Reshaping a nanobody against a DUF4180 protein

The target is a DUF4180 domain-containing protein from Prevotellaceae, and the sequence used here may be just one domain of it. The binder is a nanobody, numbered sequentially along its chain.

Target sequence: MVAEVSANDMLLTAPEDANDLLGNAYYQGFDGMIISADKISPRFFDLKTRLAGEILQKFSTFRMRLAIVGNFSTFTSESLKSFVYESNRGSLIHFSPTTADAVAWFENQFCHR

Starting nanobody: QVQLVESGGSLVQPGGSLRLSCAASGRTSSILIMGWFRQAPGKEREFVAAIKWSDGGPNYADSAKGRFTLSRDNTKNTVYLQMNSLKPDDTAVYYCAALVVAYVGGILLYKMYWGQGTQVTVSS

This is the structural model for those sequences.
């Protein structure tokens, strides 16, 4: 019961989910979002699946900035650690330890809008 | 939805002062930041000043520091830009902007709202 309820709350499980989410947000004029890592498929964080690349390409196309909130210090994959590090040096996607950090990231971008 | 209305733009002499106002209406409880940008003819829009709604501390672009003061009136959802020691280089359309958040389907979504702009001209 609990596991099935948690799985039904997933937001990004396939590239098609990203299309629907991004299209609706874009139509309403949004250009940024914060999503908890708990709502994202574990396959996103397995770079061999290429799911992260496909989804983030769609975010770039929609010019939609993304902050992901979670505990990324537990990642053991060197490629994933490098991906997080390089992403956080950019302006499209940010891996944030807390919701407050993610909010601050969006606020700090205000002056570059 | 949020609507932003600027006022106060005018023609002033170099060295003069001017106060711009921006009033927000609609779903204003969703505002995180309000501030000002400006765009001179043939140039890209540039940041001038902004104030976070939660803590009230203003931030300024280098071009505004020491000459411009941003303040807010919490009771009216209004921000003011007091511009002193104006120079011809300050001539531009000044736009009010607000960063707004909405919580939809378990996601925090972010959007910028823009006013229509108010013309400031500094000329002798």
């Amino acid at each position: 019961m609990v596991a099935e309820v948690s799985a039904n709350d997933m937001l990004l499980t396939a590239p098609e989910d990203a299309n629907d989410l991004l299209g609706n947000a874009y139509y309403q004029g949004f250009d940024g979002m914060i999503i908890s890592a708990d709502k994202i498929s574990p396959r996103f964080f397995d770079l061999k699946t290429r799911l992260a690349g496909e989804i983030l390409q769609k975010f770039s196309t929609f010019r939609m900035r993304l902050a992901i909130v979670g505990n990324f210090s537990t990642f053991t994959s060197e490629s994933l650690k490098s991906f997080v590090y390089e992403s956080n040096r950019g302006s499209l996607i940010h891996f944030s330890p807390t919701t407050a950090d993610a909010v601050a990231w969006f606020e700090n971008q205000f002056c570059h809008r | 939805q949020v609507q932003l209305v600027e006022s106060g733009g005018s023609l002033v002499q170099p060295g003069g002062s001017l106060r711009l106002s921006c009033a927000a209406s609609g779903r204003t409880s969703s505002i995180l930041i309000m501030g000002w940008f400006r765009q001179a003819p043939g140039k890209e829009r540039e940041f001038v000043a902004a104030i976070k709604w939660s803590d009230g501390g203003p931030n300024y672009a280098d071009s505004a520091k020491g000459r411009f003061t941003l303040s807010r009136d919490n009771t009216k959802n209004t921000v003011y830009l007091q511009m002193n020691s104006l120079k011809p280089d300050d001539t531009a359309v000044y736009y009010c902007a607000a960063l707004v958040v909405a919580y939809v389907g378990g996601i925090l979504l972010y959007k910028m709202y823009w006013g229509q702009g108010t013309q400031v001209t500094v000329s002798s």

The target's site has two parts. The strand from Asp31 to Ile35 pairs with the backbone of the nanobody's CDR3 loop, with Leu21 and Phe30 nearby. A helix carrying Phe106, Glu107, Phe110 and Cys111, followed by Arg113, meets all three CDRs and the framework.

All structures and outcomes here are computed, and no affinity is measured. Each step mutates the reference, meaning the best nanobody so far.

We begin with phenylalanine in place of Leu99, a CDR3 residue resting on the target's Phe110. The predicted effect on engagement is a large drop. The ring also reaches target Phe106 and Glu107, but the nanobody's Lys111 loses its hydrogen bond to the backbone of target Gln28. The extra bulk may unsettle the loop.

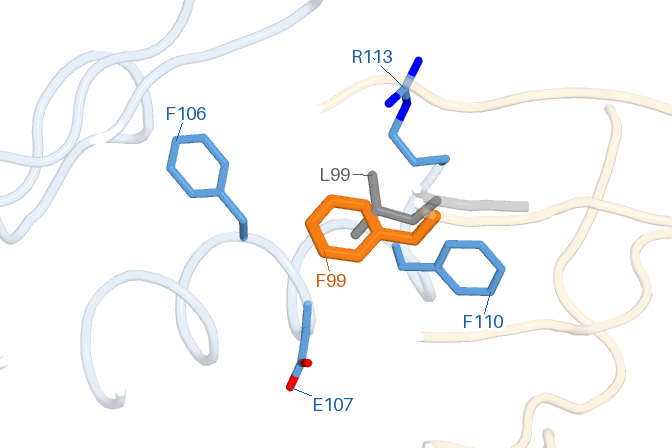
Phenylalanine in place of Leu99 near target Phe106, Glu107 and Phe110, with the old side chain gray, the new one orange and target residues blue. In every panel, a dashed line is a polar contact in that particular model; a bond that most other predictions lack is treated as absent in the text.

Step two puts valine in place of Ile107, isoleucine in place of Leu109, leucine in place of Tyr110 and aspartate in place of Met112. The original residues span the target's site from Leu21 across the strand to Arg113. With these introduced, the modelled complex is weaker. Val107 keeps only target Ile35, and Asp112 forms a salt bridge with target Arg113 but sits near the like-charged Asp31. Thinner packing and repulsion could both contribute.

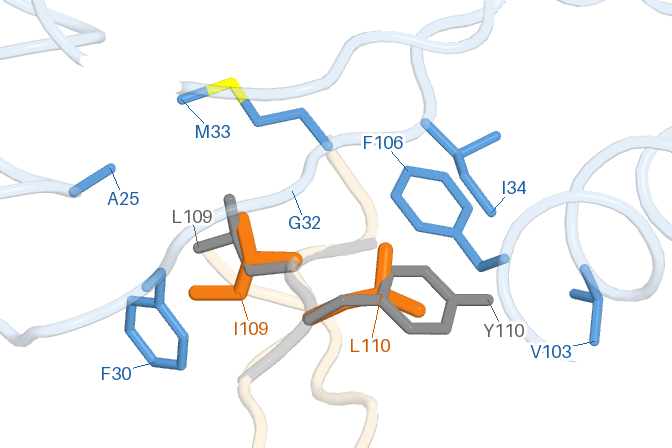
Leucine in place of Tyr110 and isoleucine in place of Leu109, near target Phe30, Met33 and Phe106.

Next we evaluate glutamate in place of Ala97, which lies against target Phe110. It hurts predicted binding badly, despite a new salt bridge with target Arg113. A long, charged side chain probably fits poorly beside the aromatic ring.

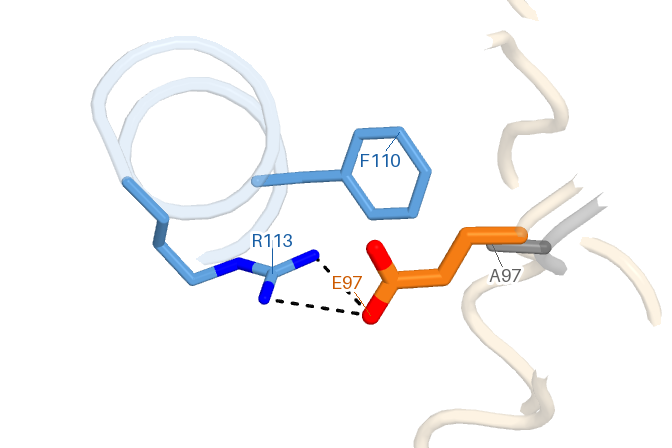
Glutamate in place of Ala97, with target Phe110 and Arg113.

Step four tries isoleucine in place of Leu109 alone, where the leucine touches target Phe30 and Met33. This variant is predicted to bind far less strongly. Both contacts survive, though the nanobody's Ala102 leaves target Phe30. The contacts hardly explain so large a loss; branching next to the backbone may be awkward here.

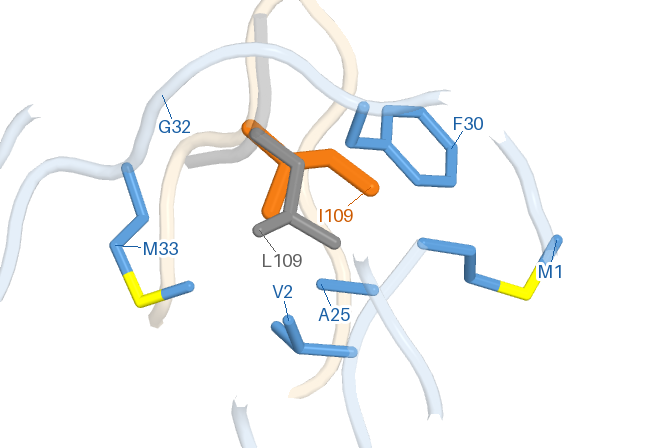
Isoleucine in place of Leu109, near target Phe30 and Met33.

Now come arginine in place of Ala50, serine in place of Ala102, and asparagine in place of both Tyr110 and Met112. The old side chains touch target residues including Phe30, Phe106 and Phe110. Computed engagement falls sharply. The asparagines hydrogen-bond to the target strand, but Ser102 finds no steady partner and Asn112 misses target Phe110. Trading hydrophobic packing for polar groups may be the shared cost.

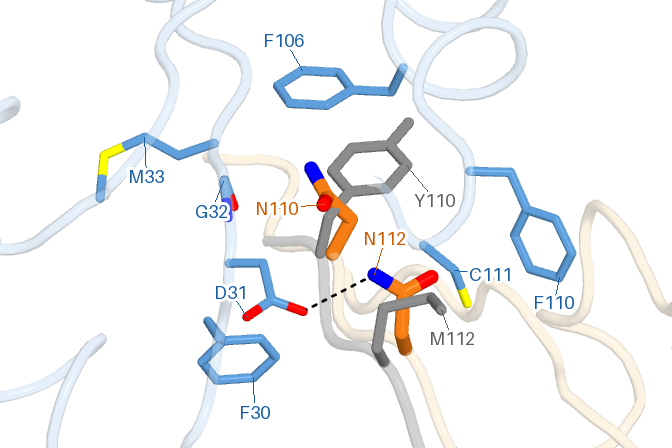
Asparagine in place of Tyr110 and Met112, near target Asp31, Gly32 and Cys111.

Step six combines tyrosine in place of Ile33, leucine in place of both Ala102 and Ile107, and proline in place of Lys111. The original Ile33 meets the target helix, while the others cover the patch around target Leu21 and Phe30. The resulting complex is predicted to be much weaker, and its arrangement is too uncertain to read contacts from. Proline may distort the paired strand, but no mutation can be singled out.

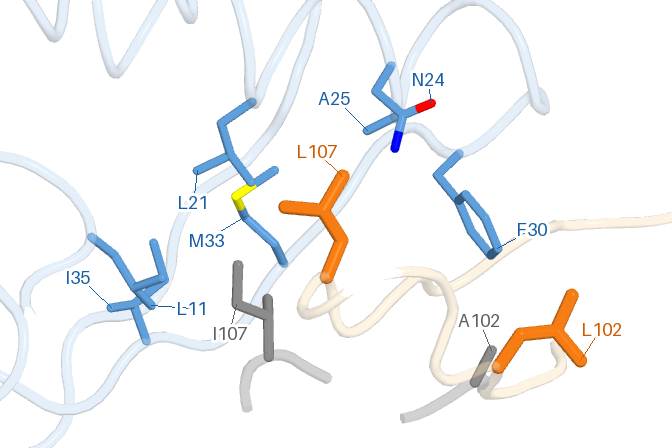
Leucine in place of Ile107 and Ala102, laid onto the earlier design's pose near target Leu21, Phe30 and Ile35.

We then evaluate isoleucine in place of both Leu32 and Leu99, leucine in place of Tyr110 and phenylalanine in place of Met112. Leu32 only grazes target Glu107, while the others touch target Phe106 or Phe110. The set hurts predicted binding. Local packing largely survives, but the framework loses its contact with target Cys111 and its hydrogen bond to Arg113. The cause is unclear.

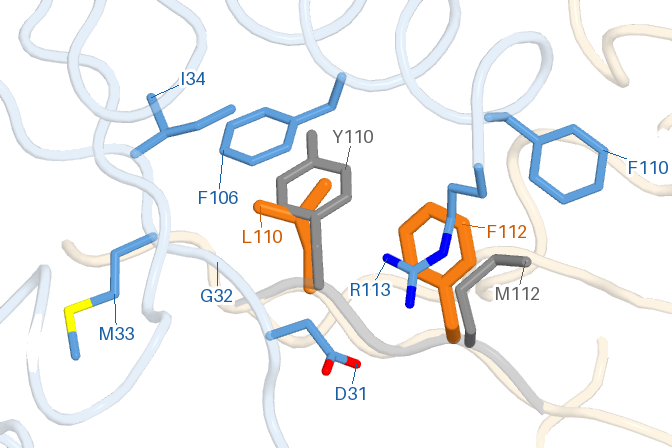
Leucine in place of Tyr110 and phenylalanine in place of Met112, near target Asp31, Phe106 and Phe110.

Step eight puts isoleucine in place of Tyr110, which pairs through its backbone with target Asp31 and Gly32 and leans on Ile34 and Phe106. This variant is expected to bind more strongly and becomes the reference. Ile110 keeps the pairing and gives up target Ile34, while the nanobody's Leu32 and Leu99 reach target Val103 and Phe106, respectively. Removing tyrosine's far-reaching hydroxyl may let the surfaces settle together.

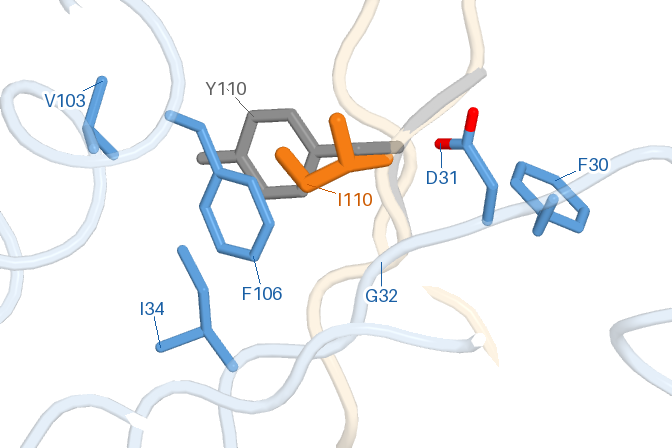
Isoleucine in place of Tyr110, near target Gly32, Ile34 and Phe106.

Next is methionine in place of Ile33, a CDR1 residue that now touches only target Phe110. Predicted engagement is comparable, so the reference stays. The flexible methionine also reaches target Glu107, apparently for little gain.

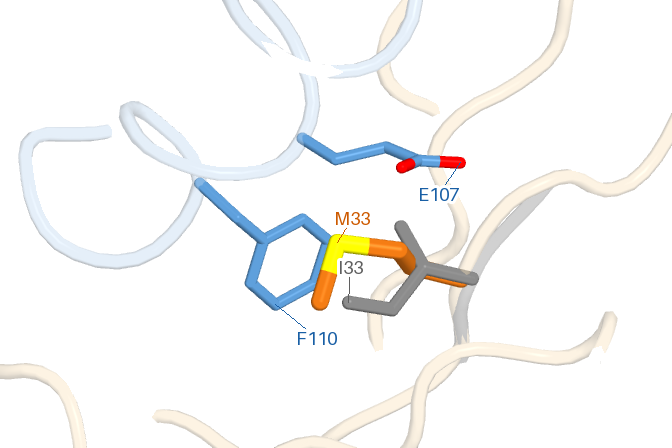
Methionine in place of Ile33, with target Glu107 and Phe110.

Step ten introduces arginine in place of Ile110, whose side chain sits against target Gly32 and Phe106. The modelled complex is weaker. Arginine forms a salt bridge with target Asp31 but approaches the positive Arg65, and the helix contacts gained in step eight disappear. Repulsion and lost packing may outweigh the bridge.

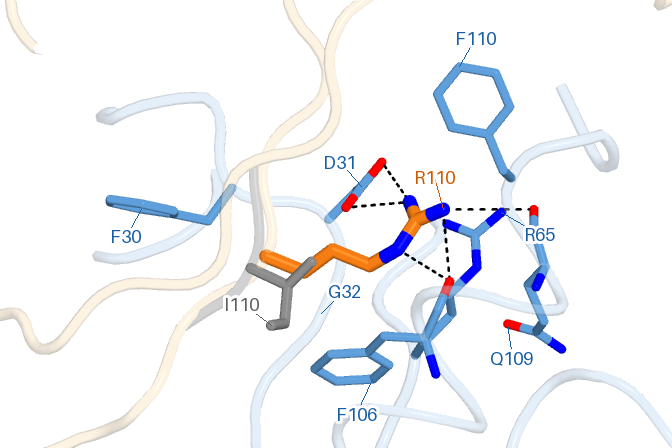
Arginine in place of Ile110, near target Asp31, Arg65 and Phe106.

We also evaluate isoleucine in place of Ala50, a CDR2 residue against target Phe110. It hurts predicted binding greatly. Isoleucine adds target Cys111, while framework Phe47 comes off target Phe110. As at position 97, there may be room only for a small side chain.

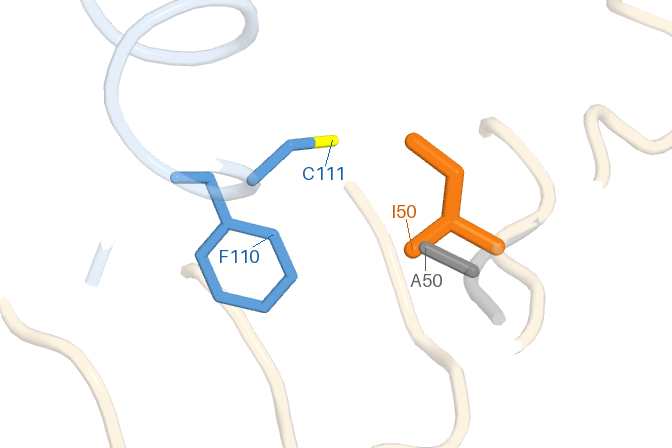
Isoleucine in place of Ala50, with target Phe110 and Cys111.

Step twelve tries phenylalanine in place of Ile110, again over target Gly32 and Phe106. This variant is predicted to bind about as strongly, leaving the reference unchanged. The ring keeps the backbone pairing and regains target Ile34. Since a ring is tolerated, tyrosine's drawback may be its hydroxyl more than its size.

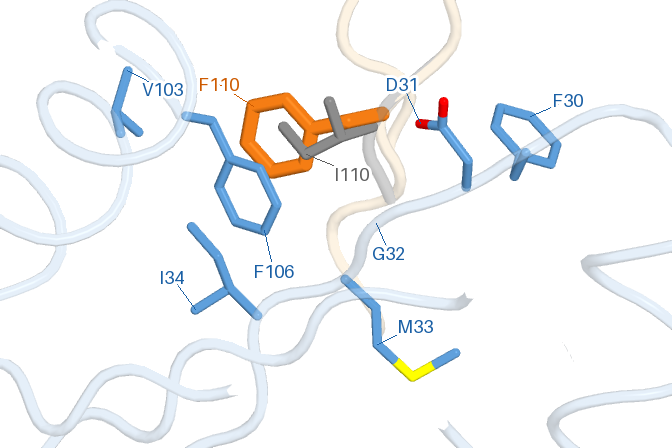
Phenylalanine in place of Ile110, near target Gly32, Ile34 and Phe106.

Then comes phenylalanine in place of Leu109, on target Phe30 and Met33. Computed engagement is comparable, and the reference holds. The ring keeps both partners and adds target Ala25. Set beside step four, this suggests that shape near the backbone matters more here than bulk.

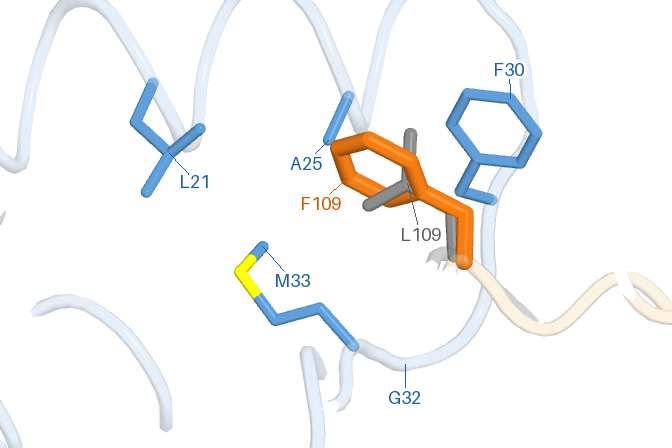
Phenylalanine in place of Leu109, near target Ala25, Phe30 and Met33.

Step fourteen introduces threonine in place of Ile110, at the contact with target Gly32 and Phe106. The modelled complex is essentially no different, so isoleucine stays. Threonine keeps that packing and adds hydrogen bonds to target Asp31 and the Gly32 backbone, which may compensate for burying a polar group.

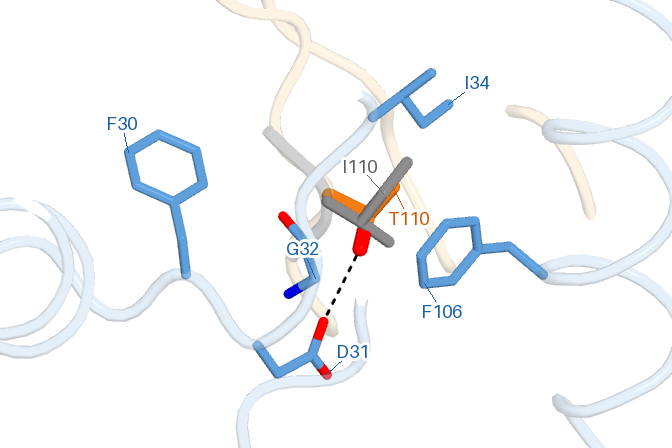
Threonine in place of Ile110, near target Asp31, Gly32 and Phe106.

Next we evaluate glycine in place of Ile33, tyrosine in place of Gly35, serine in place of Leu99 and histidine in place of Gly106. Ile33 and Leu99 cover target Phe110, while the glycines merely brush target Phe110 and Lys39. The combination hurts predicted binding severely. Tyr35 and Ser99 meet target Glu107 and His106 meets Lys39, but the nanobody's positions 33, 37 and 99 all lose target Phe110. Uncovering that ring is a likely cost.

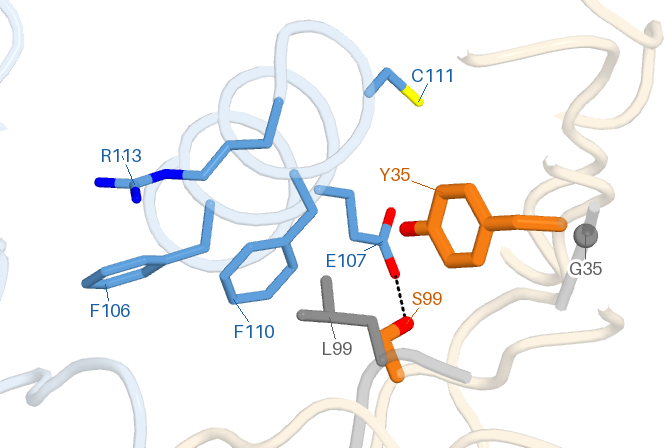
Serine in place of Leu99 and tyrosine in place of Gly35, near target Glu107, Phe110 and Cys111.

Step sixteen combines methionine in place of Ile33, phenylalanine in place of Leu109, arginine in place of Lys111 and threonine in place of Met112. Ile33 and Met112 touch target Phe110, while Leu109 and Lys111 touch target Phe30. This variant is expected to bind more strongly and becomes the reference. The nanobody's Met33 spans target Glu107, Phe110 and Cys111, Phe109 adds Ala25, Arg111 keeps lysine's contacts, and Thr112 hydrogen-bonds to Asp31 through backbone and side chain. The first two mutations were neutral alone, so the gain may come from the other two or from the combination.

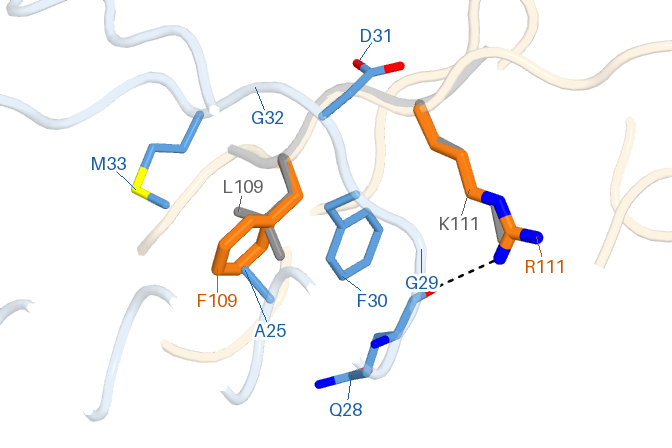
Phenylalanine in place of Leu109 and arginine in place of Lys111, near target Ala25, Gln28 and Phe30.

Step seventeen puts serine in place of both Ala50 and Tyr103, valine in place of Phe109 and proline in place of Ile110. Tyr103 has no lasting contact, Ala50 touches target Phe110, and the other two lie along the target strand. Predicted engagement drops steeply. The nanobody docks differently, with Ser50 on target Tyr27 and Pro110 on target Tyr26 and Phe62. Proline lacks a backbone NH, so it plausibly breaks the strand pairing, though the other mutations may contribute.

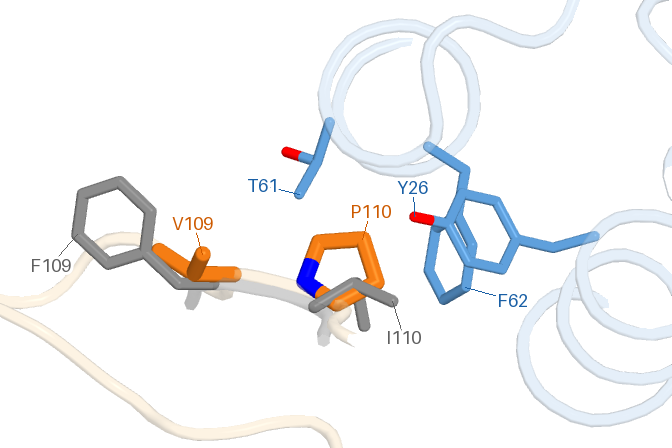
Proline in place of Ile110 and valine in place of Phe109, with the old binder laid onto the new pose near target Tyr26, Thr61 and Phe62.

The best design overall comes from step sixteen, carrying Met33, Phe109, Ile110, Arg111 and Thr112. It has a confidently modelled interface and is predicted to bind far better than the starting nanobody.

Final nanobody: QVQLVESGGSLVQPGGSLRLSCAASGRTSSILMMGWFRQAPGKEREFVAAIKWSDGGPNYADSAKGRFTLSRDNTKNTVYLQMNSLKPDDTAVYYCAALVVAYVGGILFIRTYWGQGTQVTVSS

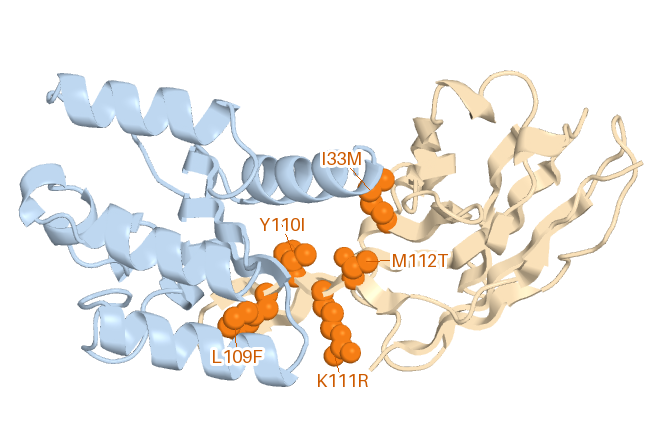
The whole final complex, with the target pale blue, the binder pale orange and side chains that differ from the start as orange spheres.

For this target, the predictions favor a CDR3 whose backbone pairs with target Asp31, Gly32 and Ile34. On the nanobody, position 109 suits leucine or phenylalanine, and position 110 suits isoleucine, phenylalanine or threonine over tyrosine or arginine. The best design also keeps Ile107 against target Leu11, Leu21 and Ile35, with a basic residue at 111 and a threonine at 112 that bonds to target Asp31.

At the helix, they favor a snug hydrophobic cradle for target Phe110: alanine at nanobody positions 50 and 97, leucine at 99, and methionine or isoleucine at 33, with Lys52 retained opposite target Glu107. They argue against crowding or stripping that cradle, isoleucine at 109 and, more tentatively, proline in the paired strand. Added charges deserve caution too, since every variant that gains a salt bridge here is predicted to bind less well.